An antibody Fv against the phage tail tube protein GTA-gp10

The binder covered a largely helical surface of GTA-gp10, a phage tail tube protein from Comamonadaceae. Alanine, leucine and methionine side chains lay among charged and polar groups there, and a short loop exposed backbone for hydrogen bonding. All structures were predicted, and every outcome came from computed assessment of the interface rather than measurement.

Target sequence: MDHKNKNDDFEITPKLVFDLNLALYLDLVAALEGAGAITYRQMAARVLNISMDARADGEAGLSTVLEGVAKGFAGQSDGLSIELLKAARGLREDEAMGDIPMRPDLG

Starting Fv: VH: EVQLVQSGAEVKKPGASVKVSCKASGYKFDLTITHWVRQAPGQGLEWIGGIATIDGYTVYRRKFQGRVTMTADTSTSTVYMELSSLRSEDTAVYYCARDEGGGILDVWGQGTLVTVSS VL: DVQVTQSPSSLSASVGDRVTITCRSSQSLQDIFGTNYLSWYLHKPGKAPQLLIYEASTRASGVPDRFSGSGSGTDFTLTISSLQPEDFATYYCMQGYTRPATFGQGTKVEIK

Here is the predicted structure of the unmutated complex.
Amino acid sequence: MDHKNKNDDFEITPKLVFDLNLALYLDLVAALEGAGAITYRQMAARVLNISMDARADGEAGLSTVLEGVAKGFAGQSDGLSIELLKAARGLREDEAMGDIPMRPDLG
Amino acid sequence: EVQLVQSGAEVKKPGASVKVSCKASGYKFDLTITHWVRQAPGQGLEWIGGIATIDGYTVYRRKFQGRVTMTADTSTSTVYMELSSLRSEDTAVYYCARDEGGGILDVWGQGTLVTVSS
Amino acid sequence: DVQVTQSPSSLSASVGDRVTITCRSSQSLQDIFGTNYLSWYLHKPGKAPQLLIYEASTRASGVPDRFSGSGSGTDFTLTISSLQPEDFATYYCMQGYTRPATFGQGTKVEIK
């Protein structure tokens, strides 16, 4: 009798946790930007400053990720992509029951 | 076409200050970190500090803290490094270098010789 | 501060020789993603330093195939498979793991 652990297909991995948290963060920033509370350029500056402090503290991996996030807010092609947020949510169907608000690309 | 072009050589007396410029072209200046590195005669490369050019945030090596000031002018795509209270040990070629992430210095300026002599 | 130490300090070699330079770090330069923050630079007097290798083993754009990097953690190697006349220079490793960034003392490669 074969038992397949259904959770093997949806295992919680460090990458999944990272992607989920990044997606939730980007969603919050998009909401604040849409409300006029911040601009994406302001977020790029703030995140880049955090990256400089992270590397000074010996957190090279964190610094490098933060540099990518800052580039994404500034719309650079080599920045972290908003496409990860869209994929993590799985919600881009125009015909779905109940509308999903359109979010601007962070780009 | 990516370039960093530095100001010309300087001769200074002990106790003076020097301000070296580094003008960027061919890339998005305000999202980078510009680093300064020097090489004294017969010595290796020594990191001085870096500046996030979007808002002027800086990190300096401790031995230069209090004597070095880095600023950025985004309207001219130029970074400045000022070193004060010069001593003969500050005689060196000073380089600016671009970091677009990962602490990697991929493009360097041509260098500026600063000579401190009595 | 993180110390990086190069060996040898200098060497003499002929065109066509295989050259190996080592760099040892006082602490691991590898982050939780497996990236090694070690880069190699070539420097000739009167010229700007030139990036050769970053992340221990990735060749920078425009750098010839004869240059290769290897190693991880604390021990790293730059190899020039067949030395060319333009390769006589001083080579530096640099750690970019933490600030201040620190350079090895340099390895001068001279013509024999």

Numbering is sequential along each chain, not by an antibody scheme, and binder residues are marked VH or VL. Initially, VH covered the target helix from Arg41 to Asp53 and reached across to Glu67, Ala74 and Gln76, while VL lay over the target from Arg55 to Thr64. Each round was compared with the parent sequence, the best design up to that point.

Round 1 combined VH Gly102Asp with VL Tyr97Gln, and predicted affinity fell. In the parent sequence, the CDR-H3 glycine made a backbone hydrogen bond to target Glu67, and the CDR-L3 tyrosine rested on target Gly58 and Ala60. The variant could not be placed reliably. Repulsion from target Glu67 or loss of the aromatic ring may have contributed.

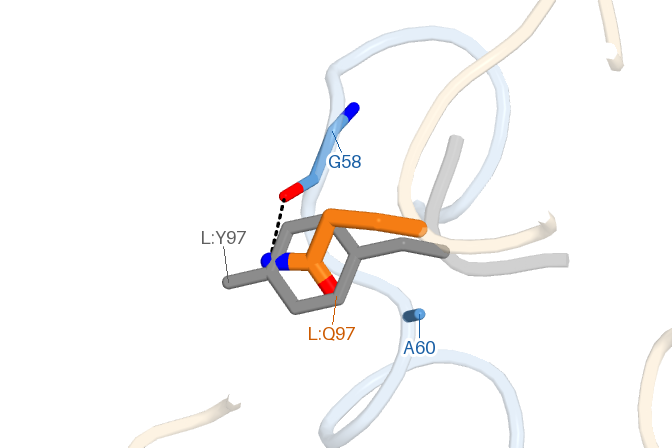
VL Tyr97Gln is shown with the old side chain in gray, the new one in orange, and target Gly58 and Ala60 in blue. Here and below, any dashes link polar atoms that lie close in one sampled model; the description keeps to bonds found in a majority of the models.

In round 2, VH Thr58Trp and VL Thr98Asp had a negative predicted effect. The VH threonine, in CDR-H2, had only grazed target Met52, whereas the VL threonine, in CDR-L3, had hydrogen-bonded to the backbone of target Arg55 and Gly58. No dependable complex emerged, but aspartate cannot replace a hydroxyl as a donor, and tryptophan may have been too bulky.

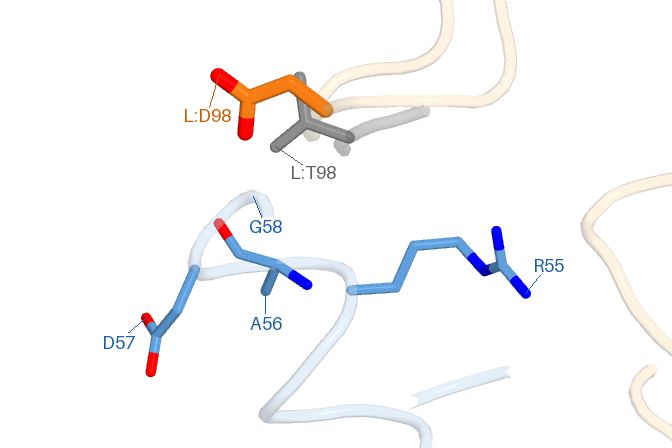
VL Thr98Asp is overlaid on the parent pose beside target Arg55, Ala56, Asp57 and Gly58.

Round 3 made the single swap VH Lys28Asn, and predicted affinity rose. This CDR-H1 lysine had lain against target Gln76, which asparagine hardly reached. Elsewhere, VH Glu100 was no longer close to the similarly charged target Asp78. Reduced repulsion may have helped, since the local contacts did not explain the gain. The swap was carried forward.

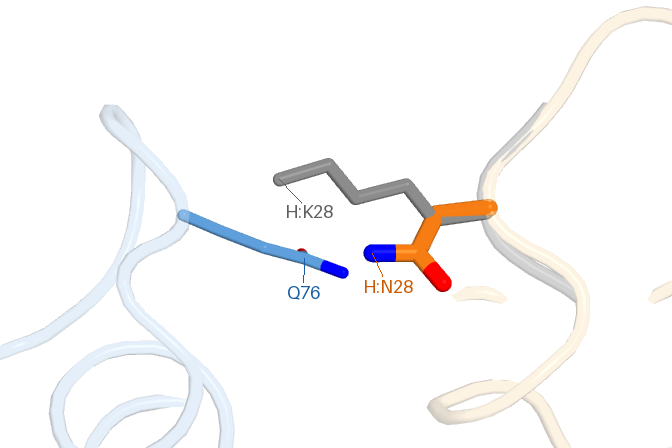
VH Lys28Asn is shown next to target Gln76.

With VH Leu31Val and VH Tyr57Glu in round 4, predicted affinity fell sharply. The CDR-H1 leucine had contacted target Ala70, Lys71, Ala74 and Gln76. The CDR-H2 tyrosine had covered target Asn49, Met52 and Asp53, hydrogen-bonding to the last. The new binding mode was uncertain, though valine has less reach and glutamate would probably have brought one acid against another.

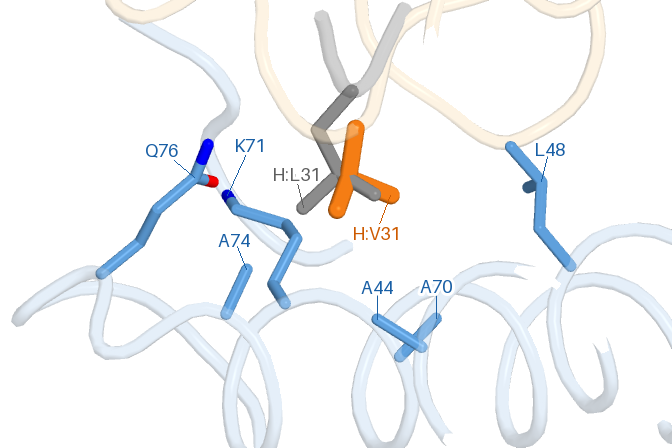
VH Leu31Val appears among target Ala44, Leu48, Ala70, Lys71, Ala74 and Gln76.

Round 5 paired VH Tyr57Thr with VL Thr98His, and the predicted effect was strongly negative. Without a trustworthy pose, the cause could only be inferred. Threonine was probably too short to reach target Asp53 as tyrosine had, and histidine may not have fitted where a small hydroxyl had met the backbone of target Arg55 and Gly58.

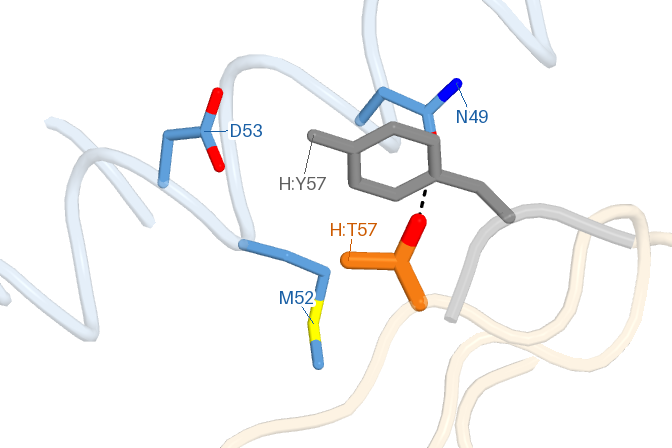
VH Tyr57Thr is drawn with target Asn49, Met52 and Asp53.

VH Asp55Leu, alone in round 6, caused a large fall in predicted affinity. The CDR-H2 aspartate had touched target Ala45 and hydrogen-bonded to target Asn49. Although the variant's placement was unresolved, leucine's side chain cannot form that bond, suggesting that this site suited a compact polar group better than extra hydrophobic bulk.

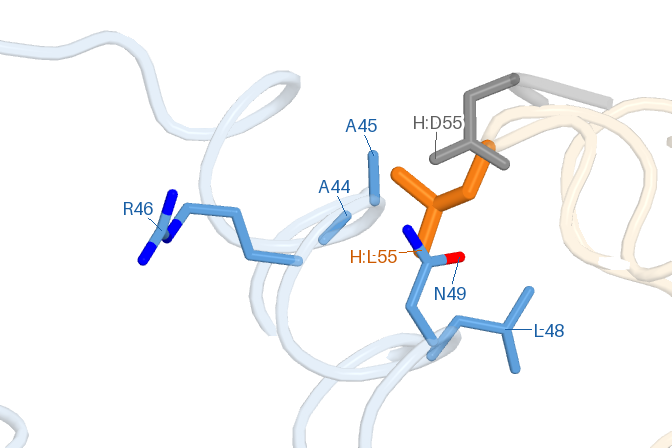
VH Asp55Leu is superposed on the parent pose near target Ala45, Leu48 and Asn49.

Round 7 introduced VL Asp31Gln and VL Thr98Ser, and predicted affinity dropped steeply. The CDR-L1 aspartate had sat against target Gly61, where a longer side chain might crowd the helix. Serine retained the hydroxyl that had bonded to the target backbone, but lacked the methyl group that may have oriented it. No reliable structure distinguished these possibilities.

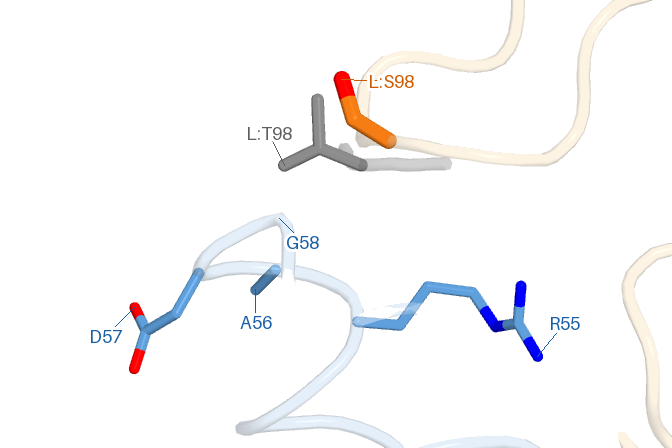
VL Thr98Ser is shown alongside target Arg55 through Gly58.

For VH Leu31Ile and VH Tyr57Trp in round 8, the predicted effect was large and negative. Both kept their chemical class, yet the complex could not be modelled with confidence. Altered branching may have disturbed the fit around target Ala70 and Ala74, while tryptophan lacked the hydroxyl with which tyrosine could engage target Asp53.

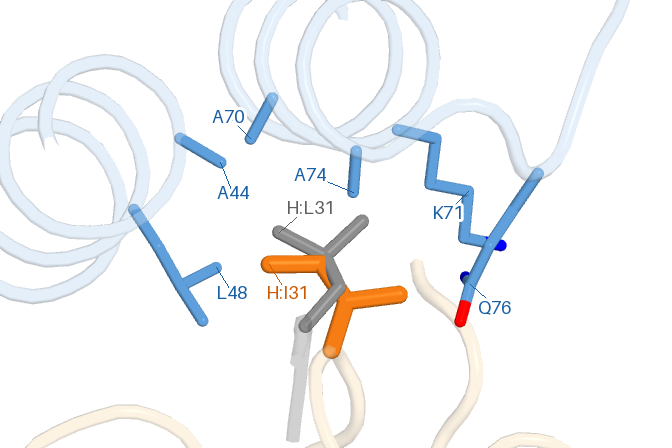
VH Leu31Ile is drawn with target Ala44, Leu48, Ala70, Lys71, Ala74 and Gln76.

Round 9 brought together VH Ala52Leu and VL Arg99Tyr, with a positive predicted effect. In CDR-H2, leucine kept alanine's contacts with target Leu48 and Met52 and added Asn49. In CDR-L3, tyrosine stayed against target Arg55 and Ala56, reached Met52, and removed a positive charge beside Arg55. Fuller packing and less repulsion plausibly outweighed the contacts lost between VH Leu31 and target Ala70 and Lys71, and between VH Ile33 and target Leu48. Both swaps entered the parent sequence, their separate contributions unknown.

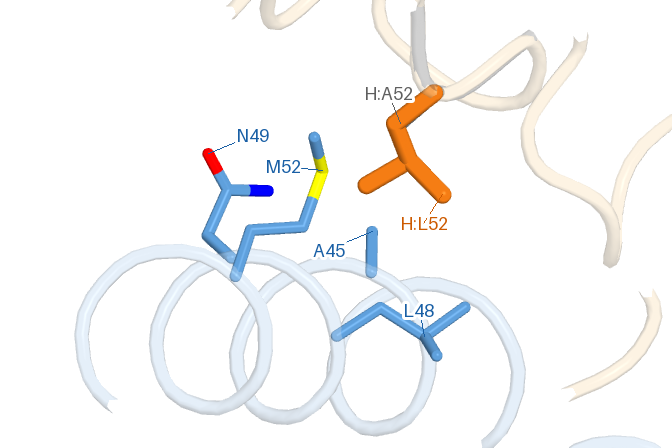
VH Ala52Leu is shown near target Ala45, Leu48, Asn49 and Met52, with the old binder overlaid on the new pose.

In round 10, VH Leu31Asp and VL Phe33Tyr lowered predicted affinity greatly. The leucine had contacted target Ala74, and the CDR-L1 phenylalanine had lain on target Gly61 and Val65. Both swaps added polarity at nonpolar contacts, a possible desolvation cost, although the resulting pose was uncertain.

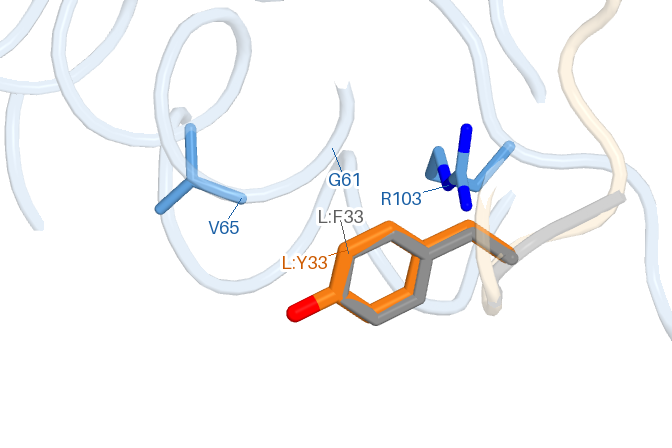
VL Phe33Tyr is laid onto the parent pose with target Gly61, Val65 and Arg103.

Round 11 tested VH Asp55Ser with VL Asp31Asn, and the predicted effect was strongly negative. Serine kept the hydrogen bond to target Asn49, and asparagine still met target Gly61. Only the contact between VL Tyr97 and target Gly58 disappeared, which hardly explained so large a fall. Each swap removed a negative charge, so electrostatics may have mattered.

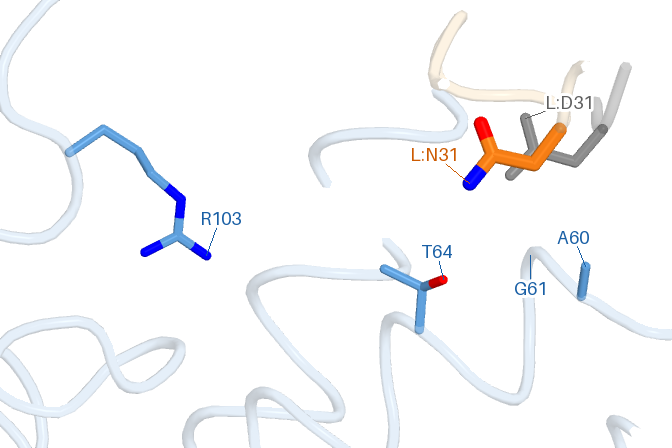
VL Asp31Asn appears beside target Ala60, Gly61, Thr64 and Arg103.

VH Tyr57Gln and VH Gly101Tyr left predicted affinity essentially unchanged in round 12. Glutamine preserved the packing against target Asn49 and Met52 and the hydrogen bond to Asp53, suggesting that a suitably placed donor could stand in for tyrosine. The new CDR-H3 tyrosine leaned on target Glu67, which glycine had only brushed, but VH Asp99 also came near that acid. Opposing effects may have cancelled, and neither swap was kept.

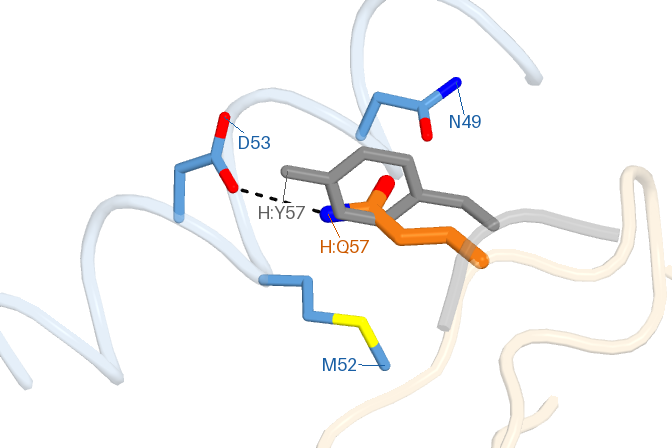
VH Tyr57Gln is shown with target Asn49, Met52 and Asp53.

Round 13 combined VH Leu31Phe and VH Thr53Pro, and predicted affinity rose. Where leucine had met only target Ala74, phenylalanine also reached Arg41, Ala44, Ala45 and Leu48, plausibly because the small alanines left room for a ring. VH position 53 made no persistent target contact before or after, though proline may have stiffened CDR-H2. VH Tyr57 regained packing against target Asp53, and the VH Gly102 backbone gained a hydrogen bond to target Arg55. Conversely, VH Leu52 lost target Asn49 and Met52, VH Ile54 lost target Arg41, and VH Asp99 approached target Glu67. Both swaps were carried forward, and neither could be credited alone.

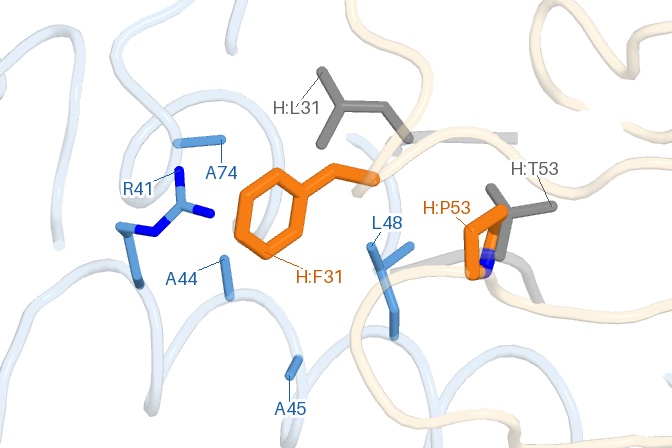
VH Leu31Phe and VH Thr53Pro are drawn with target Arg41, Ala44, Ala45, Leu48 and Ala74.

In round 14, VH Asn28Val and VH Gly101Tyr had a roughly neutral predicted effect. Asparagine had skimmed target Ala74 and Gln76, and valine skimmed only Gln76. Tyrosine, like glycine, made marginal contact with target Glu67, and also brushed Lys71. Both side chains seemed peripheral, and the parent sequence was retained.

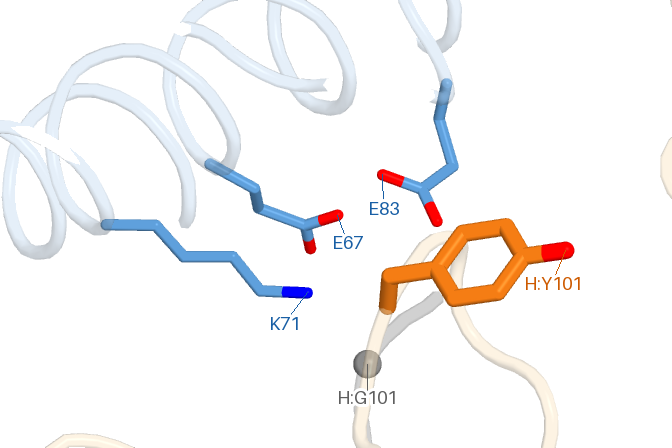
VH Gly101Tyr is shown near target Glu67, Lys71 and Glu83.

Round 15 paired VH Gly50Arg with VL Tyr97Asn, and predicted affinity fell markedly. The CDR-H2 arginine pressed against target Met52, which glycine had scarcely touched, and that methionine gained contact with VH Leu52 while losing VH Val59. Asparagine kept tyrosine's contact with target Ala60 but not Gly58. The bond from VH Gly102 to target Arg55 also vanished. These losses, perhaps with the cost of burying arginine, apparently outweighed the separation of VH Asp99 from target Glu67. Neither swap was adopted.

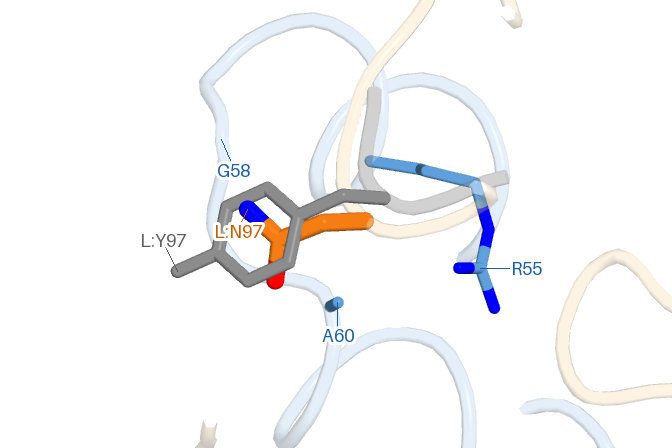
VL Tyr97Asn appears with target Arg55, Gly58 and Ala60.

The best design came from round 13 and carried VH Lys28Asn, Leu31Phe, Ala52Leu and Thr53Pro, together with VL Arg99Tyr. Its predicted affinity was far above that of the starting Fv, and its interface was modelled with confidence.

Final Fv: VH: EVQLVQSGAEVKKPGASVKVSCKASGYNFDFTITHWVRQAPGQGLEWIGGILPIDGYTVYRRKFQGRVTMTADTSTSTVYMELSSLRSEDTAVYYCARDEGGGILDVWGQGTLVTVSS VL: DVQVTQSPSSLSASVGDRVTITCRSSQSLQDIFGTNYLSWYLHKPGKAPQLLIYEASTRASGVPDRFSGSGSGTDFTLTISSLQPEDFATYYCMQGYTYPATFGQGTKVEIK

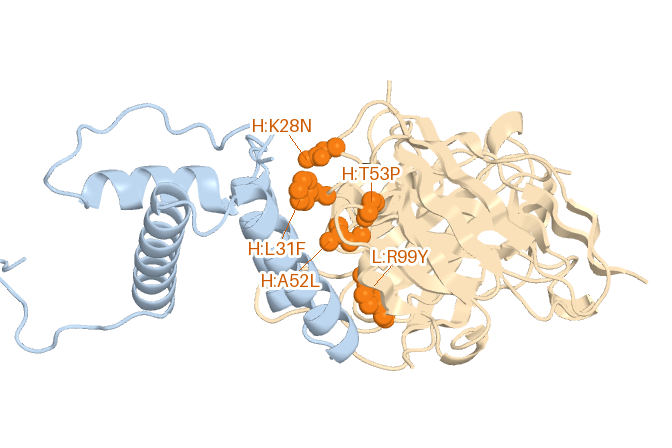
The whole final complex is shown with the target in pale blue, the binder in pale orange and side chains that differ from the start as orange spheres.

Overall, the predictions favored hydrophobic cover of the target surface around Ala45, Leu48 and Met52, with an aromatic ring at VH 31 and aliphatic side chains at VH 33, 52, 54 and 59. Polar partners bordered this patch: VH Asp30 for target Arg41, VH Asp55 for target Asn49, and tyrosine or possibly glutamine at VH 57 for target Asp53. Asparagine was preferred to lysine at VH 28. From target Arg55 to Val65, the favored design used aromatic residues at VL 33, 37, 97 and 99, aspartate at VL 31, and hydrogen bonds from VL Tyr37, Gly96 and Thr98, while the VH Gly102 backbone engaged target Arg55 and Glu67. The predictions disfavored leucine at VH 55 and, less certainly because the swaps were paired, arginine at VH 50 or VL 99, acids at VH 57 or 102, small or beta-branched residues at VH 31, and the tested replacements of VL Asp31, Phe33, Tyr97 and Thr98.